The target is bacteriohemerythrin from Psychromonas: MKPFNSAVKVDLVPWDEEYNIGIALIDEQHKKLMAVVNELINAVNEDLKNEVILSCFDKLYDYTIYHFKSEEQYFFSLDKADTELHKLQHKHFIEQLDNVKQSLKTDDVSNELLWYLTDWLLIHIQHDDKKFLNKYPKNSV

The starting design is a 68-residue minibinder: QPLTFREKFAVRLLRTSARIAKEVGDYETYDELLEAYEEFLAKGDSDEALNRMEDLYEAIILKRARLQ

Folding the sequences together gives this model.
Amino acid sequence: MKPFNSAVKVDLVPWDEEYNIGIALIDEQHKKLMAVVNELINAVNEDLKNEVILSCFDKLYDYTIYHFKSEEQYFFSLDKADTELHKLQHKHFIEQLDNVKQSLKTDDVSNELLWYLTDWLLIHIQHDDKKFLNKYPKNSV
Amino acid sequence: QPLTFREKFAVRLLRTSARIAKEVGDYETYDELLEAYEEFLAKGDSDEALNRMEDLYEAIILKRARLQ
């Protein structure tokens, strides 16, 4: 399988039950976050006006900040020190979004950027968030 | 054939690690992760290979964190 071809449009990422980490509020926010990423992907794939694409990116940026605060608050109730370490991943991603926001003043959204956003979020959900929660088992029901 | 859920996850680890490798200049860890990915494919969705990929991903993000 070839990893990237910049000439090929980026596929939308439908939500999968396997992405759920088991906390209803956070799972709902992860679903919304991926929906916002898909809006950006669709706007780029459909060659919509630049102001629409920038609006989709700003929506993603704002919702990411909102979601990270909610997640950090919940994780903080589980363990303060582990949450501070987890926040470093969030801080780094926000810094990358800040850099993208600056570059979008002059550059178009690339397929590599869309894959980066999708990949980062899904890895963060499937690996980083799950690894955090596995330290604090919750009785299933 | 379409990629399985686990194959998609492995591809995402590769793409993300490539970007981090460029950012921090650690192409050796990325090359090891690529080798683990090739093993994952060759062995037909090996837990051992995927776990190694996750460990290498963690190593490269820790290197990034230490450079900040």

The site is largely helical. Binder helix 1 lies across target Y116, D119, L122, I123 and Q126, a mixture of nonpolar and polar side chains, while helix 3 meets target H127, K131, Q89 and H92. All structures and binding effects described here are computed predictions, and none is an experimental finding.

## Design 1: R15Q+Y57F+R64Y

Predicted binding under R15Q+Y57F+R64Y is severely impaired. In the starting design, binder R15 forms a salt bridge with target D119, Y57 rests against target I123 and H127, and R64 hydrogen-bonds to target Q89 and H92. The variant cannot be placed reliably, and no single mutation can be blamed. The starting design remains the current lead.

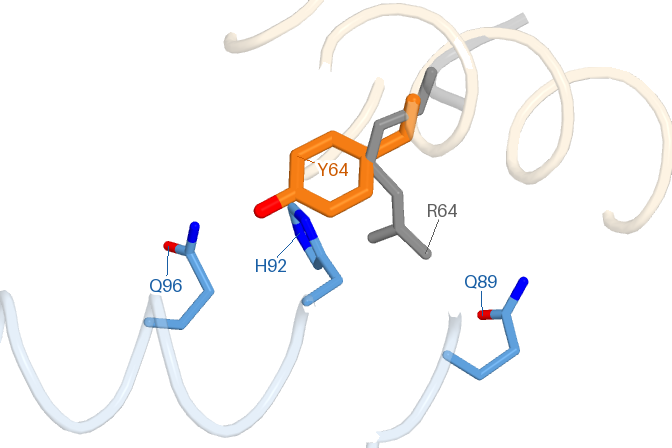
R64Y laid onto the earlier pose near target Q89, H92 and Q96, with the old side chain gray, the new one orange and target residues blue. Each close-up shows one of several predicted models, with close polar atoms joined by dashes; a bond that most other predictions lack is treated as absent in the text.

## Design 2: F5P

F5P is predicted to be affinity-neutral and is not kept. Early in helix 1, binder F5 covers target D16, E18, Y19 and Q126, whereas proline only grazes E18. The ring's contacts apparently contribute little.

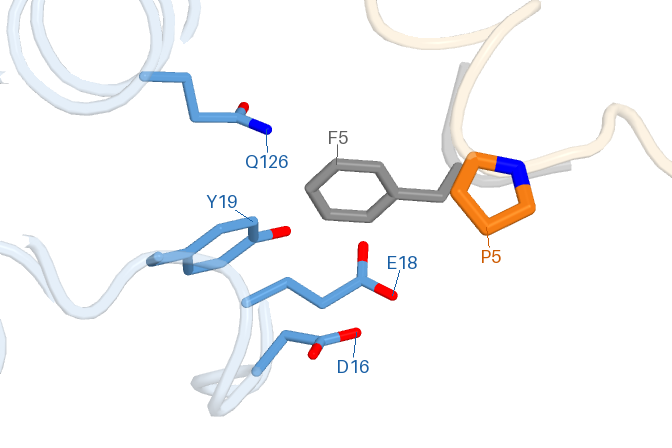
F5P beside target D16, E18, Y19 and Q126.

## Design 3: R12K

For R12K, the computed verdict is unfavorable, so arginine stays. Both side chains reach from helix 1 to target D119, L122 and I123, leaving the loss unexplained by contacts. Arginine's broad guanidinium group may suit this surface better than lysine's amine.

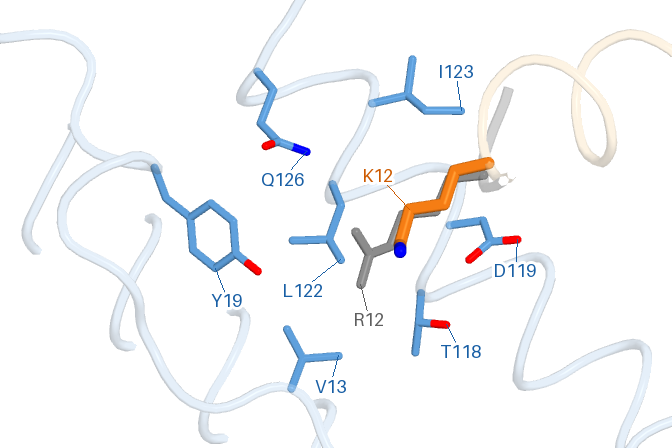
R12K among target residues including D119, L122 and I123.

## Design 4: E58D

As a variant of the current lead, E58D is a stronger predicted binder and is carried forward. The shorter acid on helix 3 keeps the hydrogen bond to target H127 and the salt bridge to K131, although it sits near the like charge of target D128. Binder F9 also gains contact with H127, so a closer fit may outweigh any repulsion.

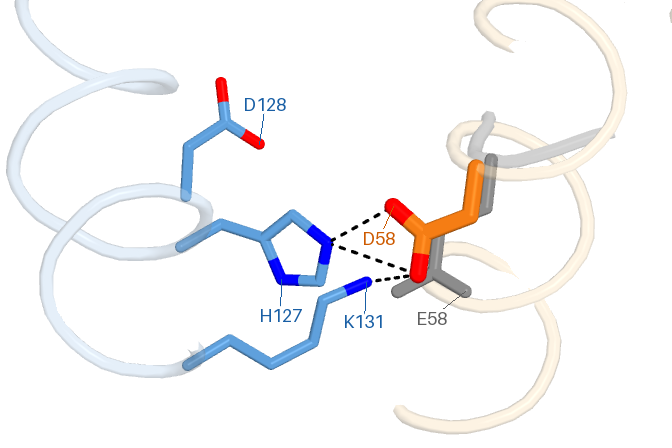
E58D beside target H127, D128 and K131.

## Design 5: E23H

The E23H variant is much like the current lead in modelled binding and is set aside. Binder E23, on helix 1, only brushes target H92 and Q96, and histidine finds no lasting partner, so little is lost.

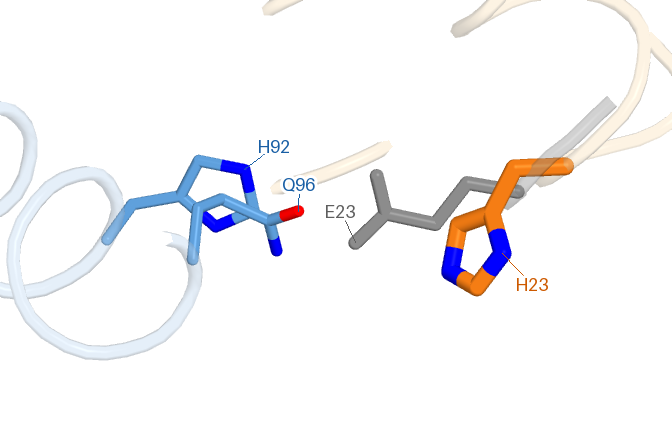
E23H near target H92 and Q96.

## Design 6: I61V

Predicted binding under I61V is improved, and the mutation joins E58D in the current lead. Binder I61 on helix 3 touches target Q89, while valine, one carbon smaller, makes no consistent contact in this model. The contacts do not explain the gain.

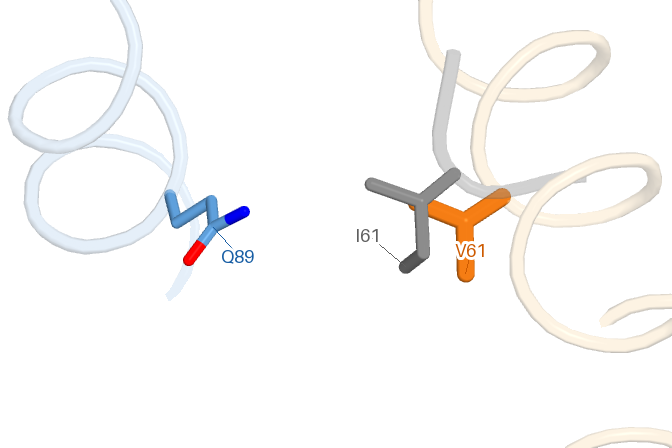
I61V near target Q89.

## Design 7: R15N

R15N is computed to be affinity-reducing and is dropped. Binder R15 on helix 1 forms a salt bridge with target D119, which the short, neutral asparagine scarcely reaches. Loss of that charge pair is the likely cause.

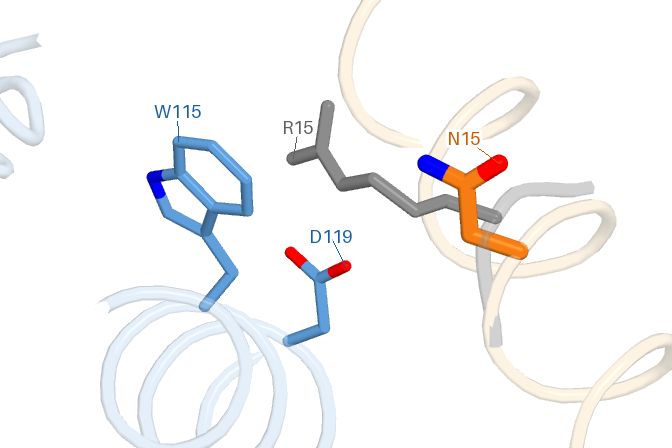
R15N beside target W115 and D119.

## Design 8: F5A

For F5A, the predicted verdict is neutral, and the current lead stands. Alanine gives up the contacts with target D16, E18, Y19 and Q126, and binder F9 loses touch with target H127. As with proline, removing the ring has little apparent cost.

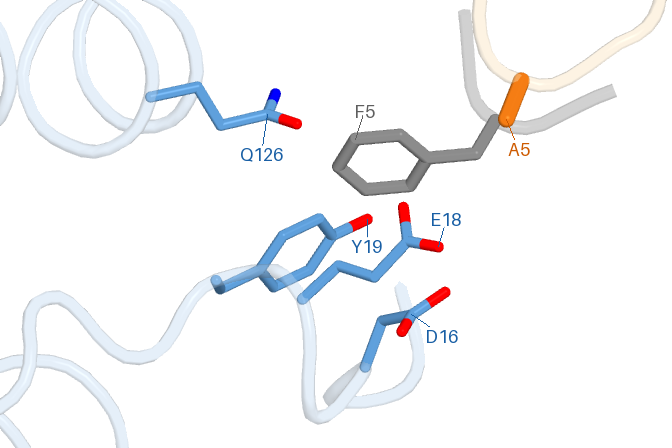
F5A near target D16, E18, Y19 and Q126.

## Design 9: D58Y

Relative to the current lead, D58Y is a far weaker predicted binder and is discarded. Binder D58 hydrogen-bonds to target H127 and pairs with K131; with tyrosine, no dependable binding arrangement emerges. A bulky, neutral ring cannot replace the salt bridge and may also crowd this polar patch.

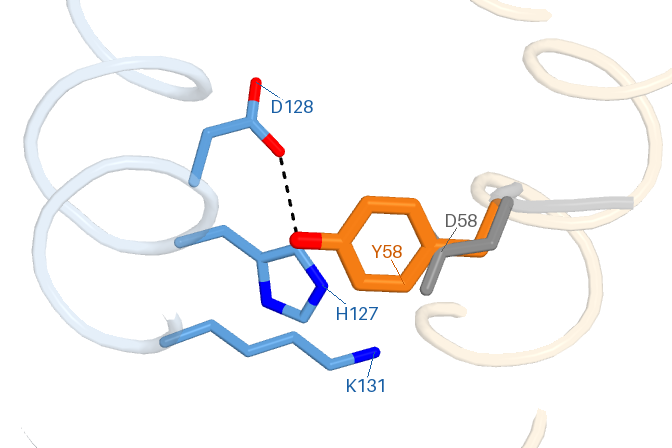
D58Y with target H127, D128 and K131.

## Design 10: Y57V

The Y57V variant is expected to bind more weakly than the current lead and is not retained. The ring of binder Y57 extends from helix 3 onto target I123 and H127. Valine holds neither contact, probably because it is too short to span the gap.

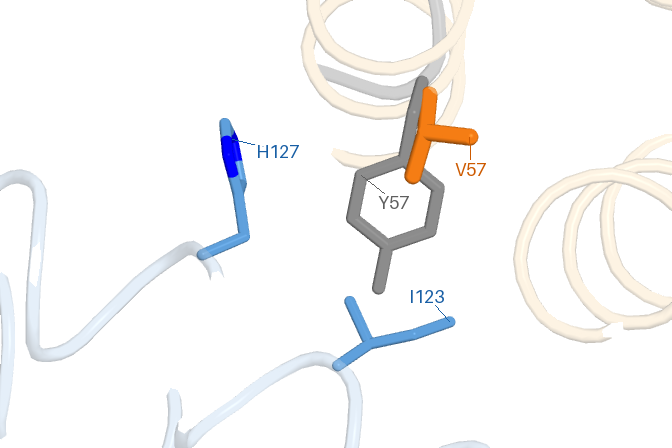
Y57V near target I123 and H127.

## Design 11: F5W+T16V+D58F

Modelled binding under F5W+T16V+D58F is greatly impaired, and the current lead is unchanged. The binder adopts a different pose. W5 retains only target Q126, and binder residue 16 moves from target I123 to E112. Binder residue 58 leaves target H127 and K131 for Q96, N99, V100, L113 and Y116. The loss resembles that with D58Y, but D58F is not isolated here.

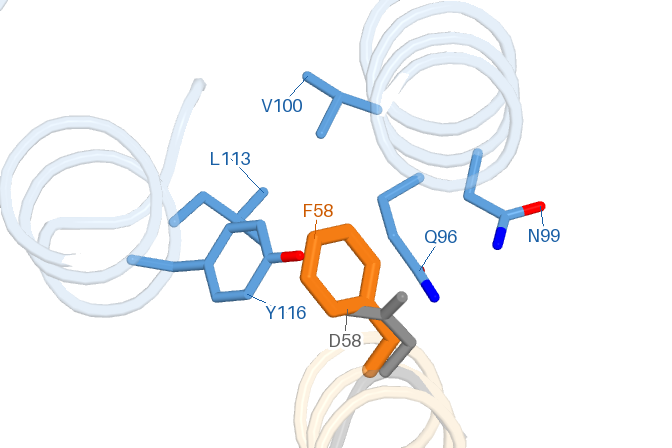
D58F with the old binder laid onto the new pose, near target Q96, N99, V100, L113 and Y116.

## Design 12: R12F

R12F is predicted to be strongly affinity-reducing and is rejected. In the current lead, binder R12 lies along target D119, L122 and I123 and forms a salt bridge with D119; the variant has no reliable placement. Taken with R12K, this suggests that neither nonpolar bulk nor positive charge alone replaces arginine.

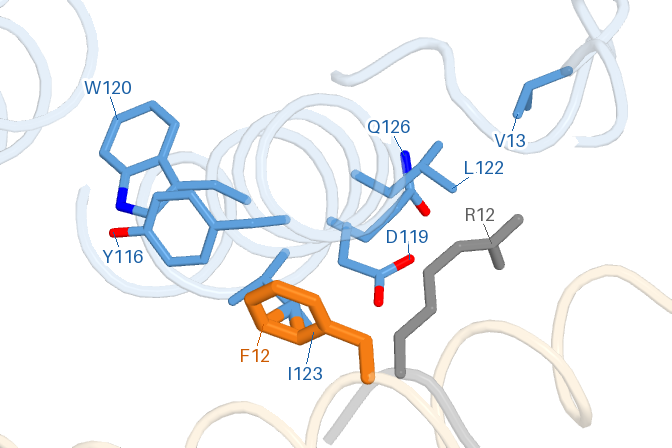
R12F among target residues including D119, L122 and I123.

## Design 13: T16L

For T16L, the computed verdict is favorable, and it enters the current lead. On helix 1, threonine touches only target I123, whereas leucine also reaches Y116 and W120, plausibly burying more of this hydrophobic patch. Nearby, binder R15 settles against target D119, and binder R19 and E23 gain hydrogen bonds to target Q96 and H92, respectively.

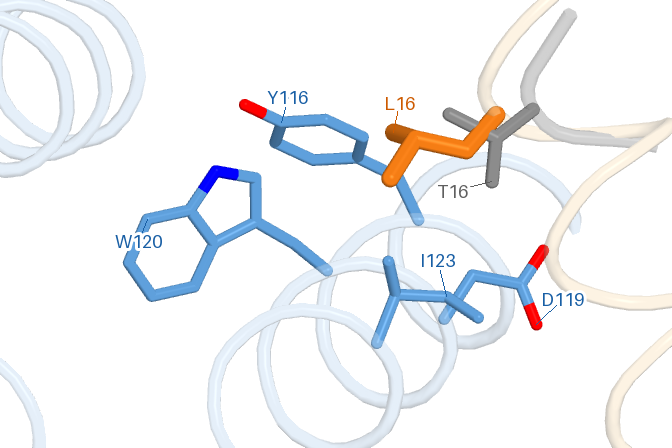
T16L beside target Y116, D119, W120 and I123.

## Design 14: F9P+L13F+Y57A

As a variant of the current lead, F9P+L13F+Y57A is a much weaker predicted binder and is abandoned. All three original residues contact target I123, with F9 and Y57 also meeting target H127. The variant finds no convincing pose. Proline may distort helix 1, phenylalanine may crowd the interface, and alanine removes a useful ring, but these effects cannot be separated.

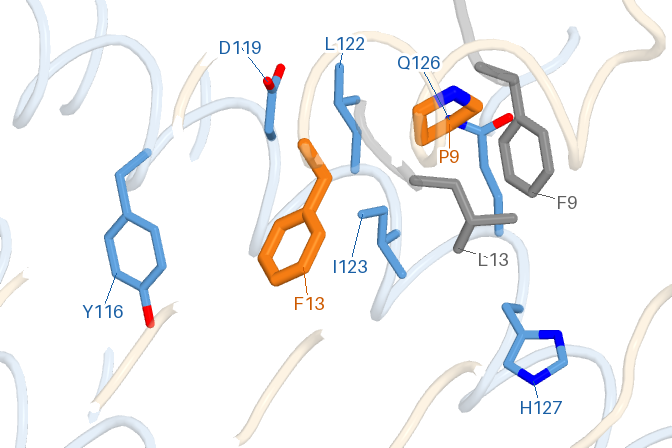
F9P+L13F with target residues including I123, Q126 and H127.

## Design 15: F9Y+Y37F+I60L

The F9Y+Y37F+I60L variant is predicted to bind more strongly than the current lead and replaces it. Binder Y9 keeps target I123 and Q126 but leaves H127, while binder positions 37 (helix 2) and 60 (helix 3) have no persistent target contact before or after. Binder Y57 gains a hydrogen bond to target D128, and binder Q68 one to the backbone of target L88, although binder E54 loses its bond to H127. This rearrangement may underlie the gain, which cannot be assigned to one mutation.

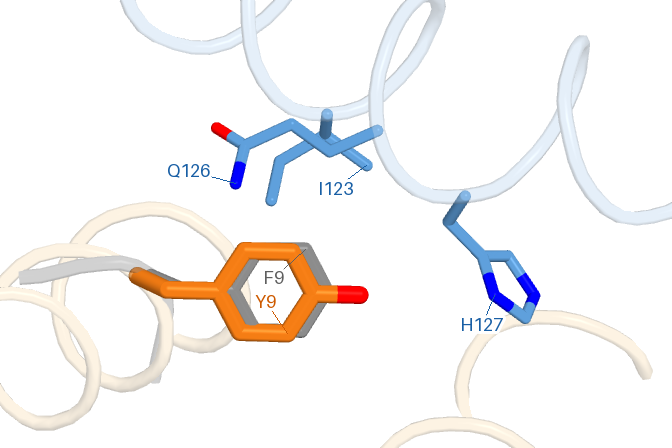
F9Y beside target I123, Q126 and H127.

## Design 16: L16D

Predicted binding under L16D is sharply impaired, so leucine stays. Binder L16 nestles among target Y116, D119, W120 and I123, and the variant yields no trustworthy pose. Aspartate would probably bury a charge in a nonpolar patch, next to another acid.

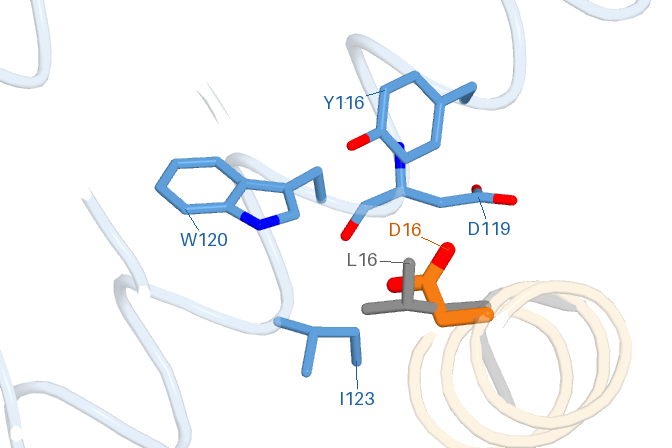
L16D laid onto the earlier pose, with target Y116, D119, W120 and I123.

## Design 17: F5N

F5N is modelled as affinity-neutral and is not adopted. Asparagine only skims target D16 and E18 in place of the ring's broader contact, while binder R12 gains a hydrogen bond to target T118 and a salt bridge to D119. Binder position 5 again appears tolerant.

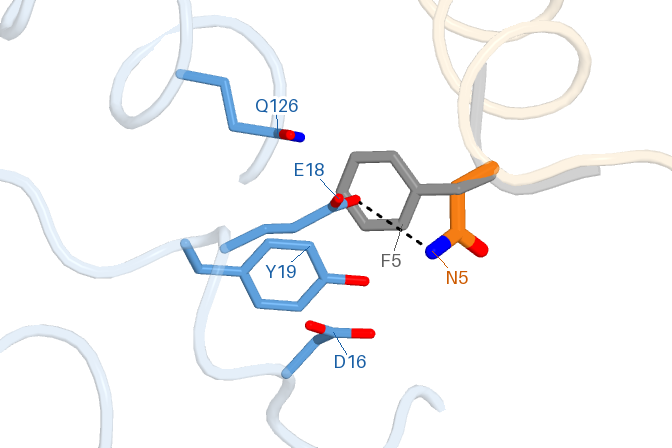
F5N near target D16, E18, Y19 and Q126.

## Design 18: R19L

For R19L, the predicted verdict is neutral, leaving the current lead in place. Leucine on helix 1 preserves the contact with target Y116 but loses the hydrogen bond to Q96. Binder E23 gains packing against target H92, and binder L16 loses contact with target D119. The Q96 bond seems dispensable.

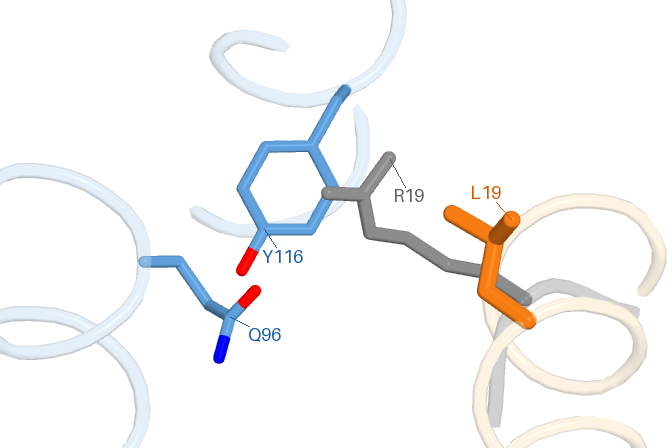
R19L beside target Q96 and Y116.

## The final design and its interface

Design 15 is the best overall and is predicted to bind far better than the starting design. It carries F9Y+T16L+Y37F+E58D+I60L+I61V: QPLTFREKYAVRLLRLSARIAKEVGDYETYDELLEAFEEFLAKGDSDEALNRMEDLYDALVLKRARLQ

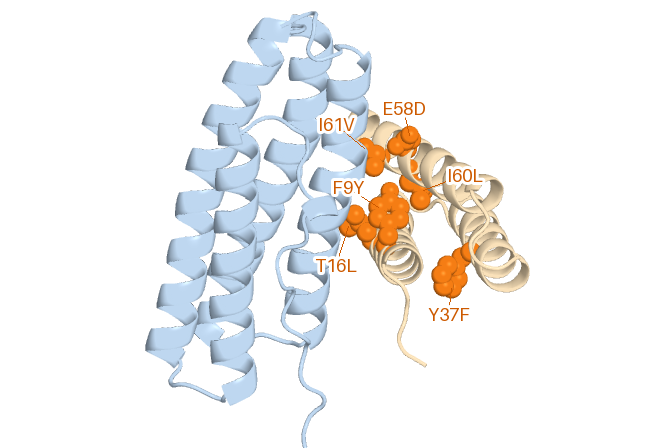
The final complex, with the target pale blue, the binder pale orange and side chains that differ from the start as orange spheres.

On helix 1, the predictions favor a nonpolar side chain such as leucine at binder position 16, reaching target Y116, W120 and I123, with arginines at binder positions 12 and 15 beside target D119. Binder Y9 and L13 complete the cover of I123, although neither position is tested alone. On helix 3, they favor an aromatic residue at position 57 against target I123 and H127, and a short acid at 58 for target H127 and K131. Valine is preferred to isoleucine at binder position 61, for reasons that remain unclear.

Binder position 5 tolerates smaller residues and position 19 accepts leucine, so a visible contact is not necessarily an important one. The changes to avoid, by these predictions, are an acid at binder position 16, an aromatic ring at 58, a small side chain at 57, and loss of either arginine beside target D119.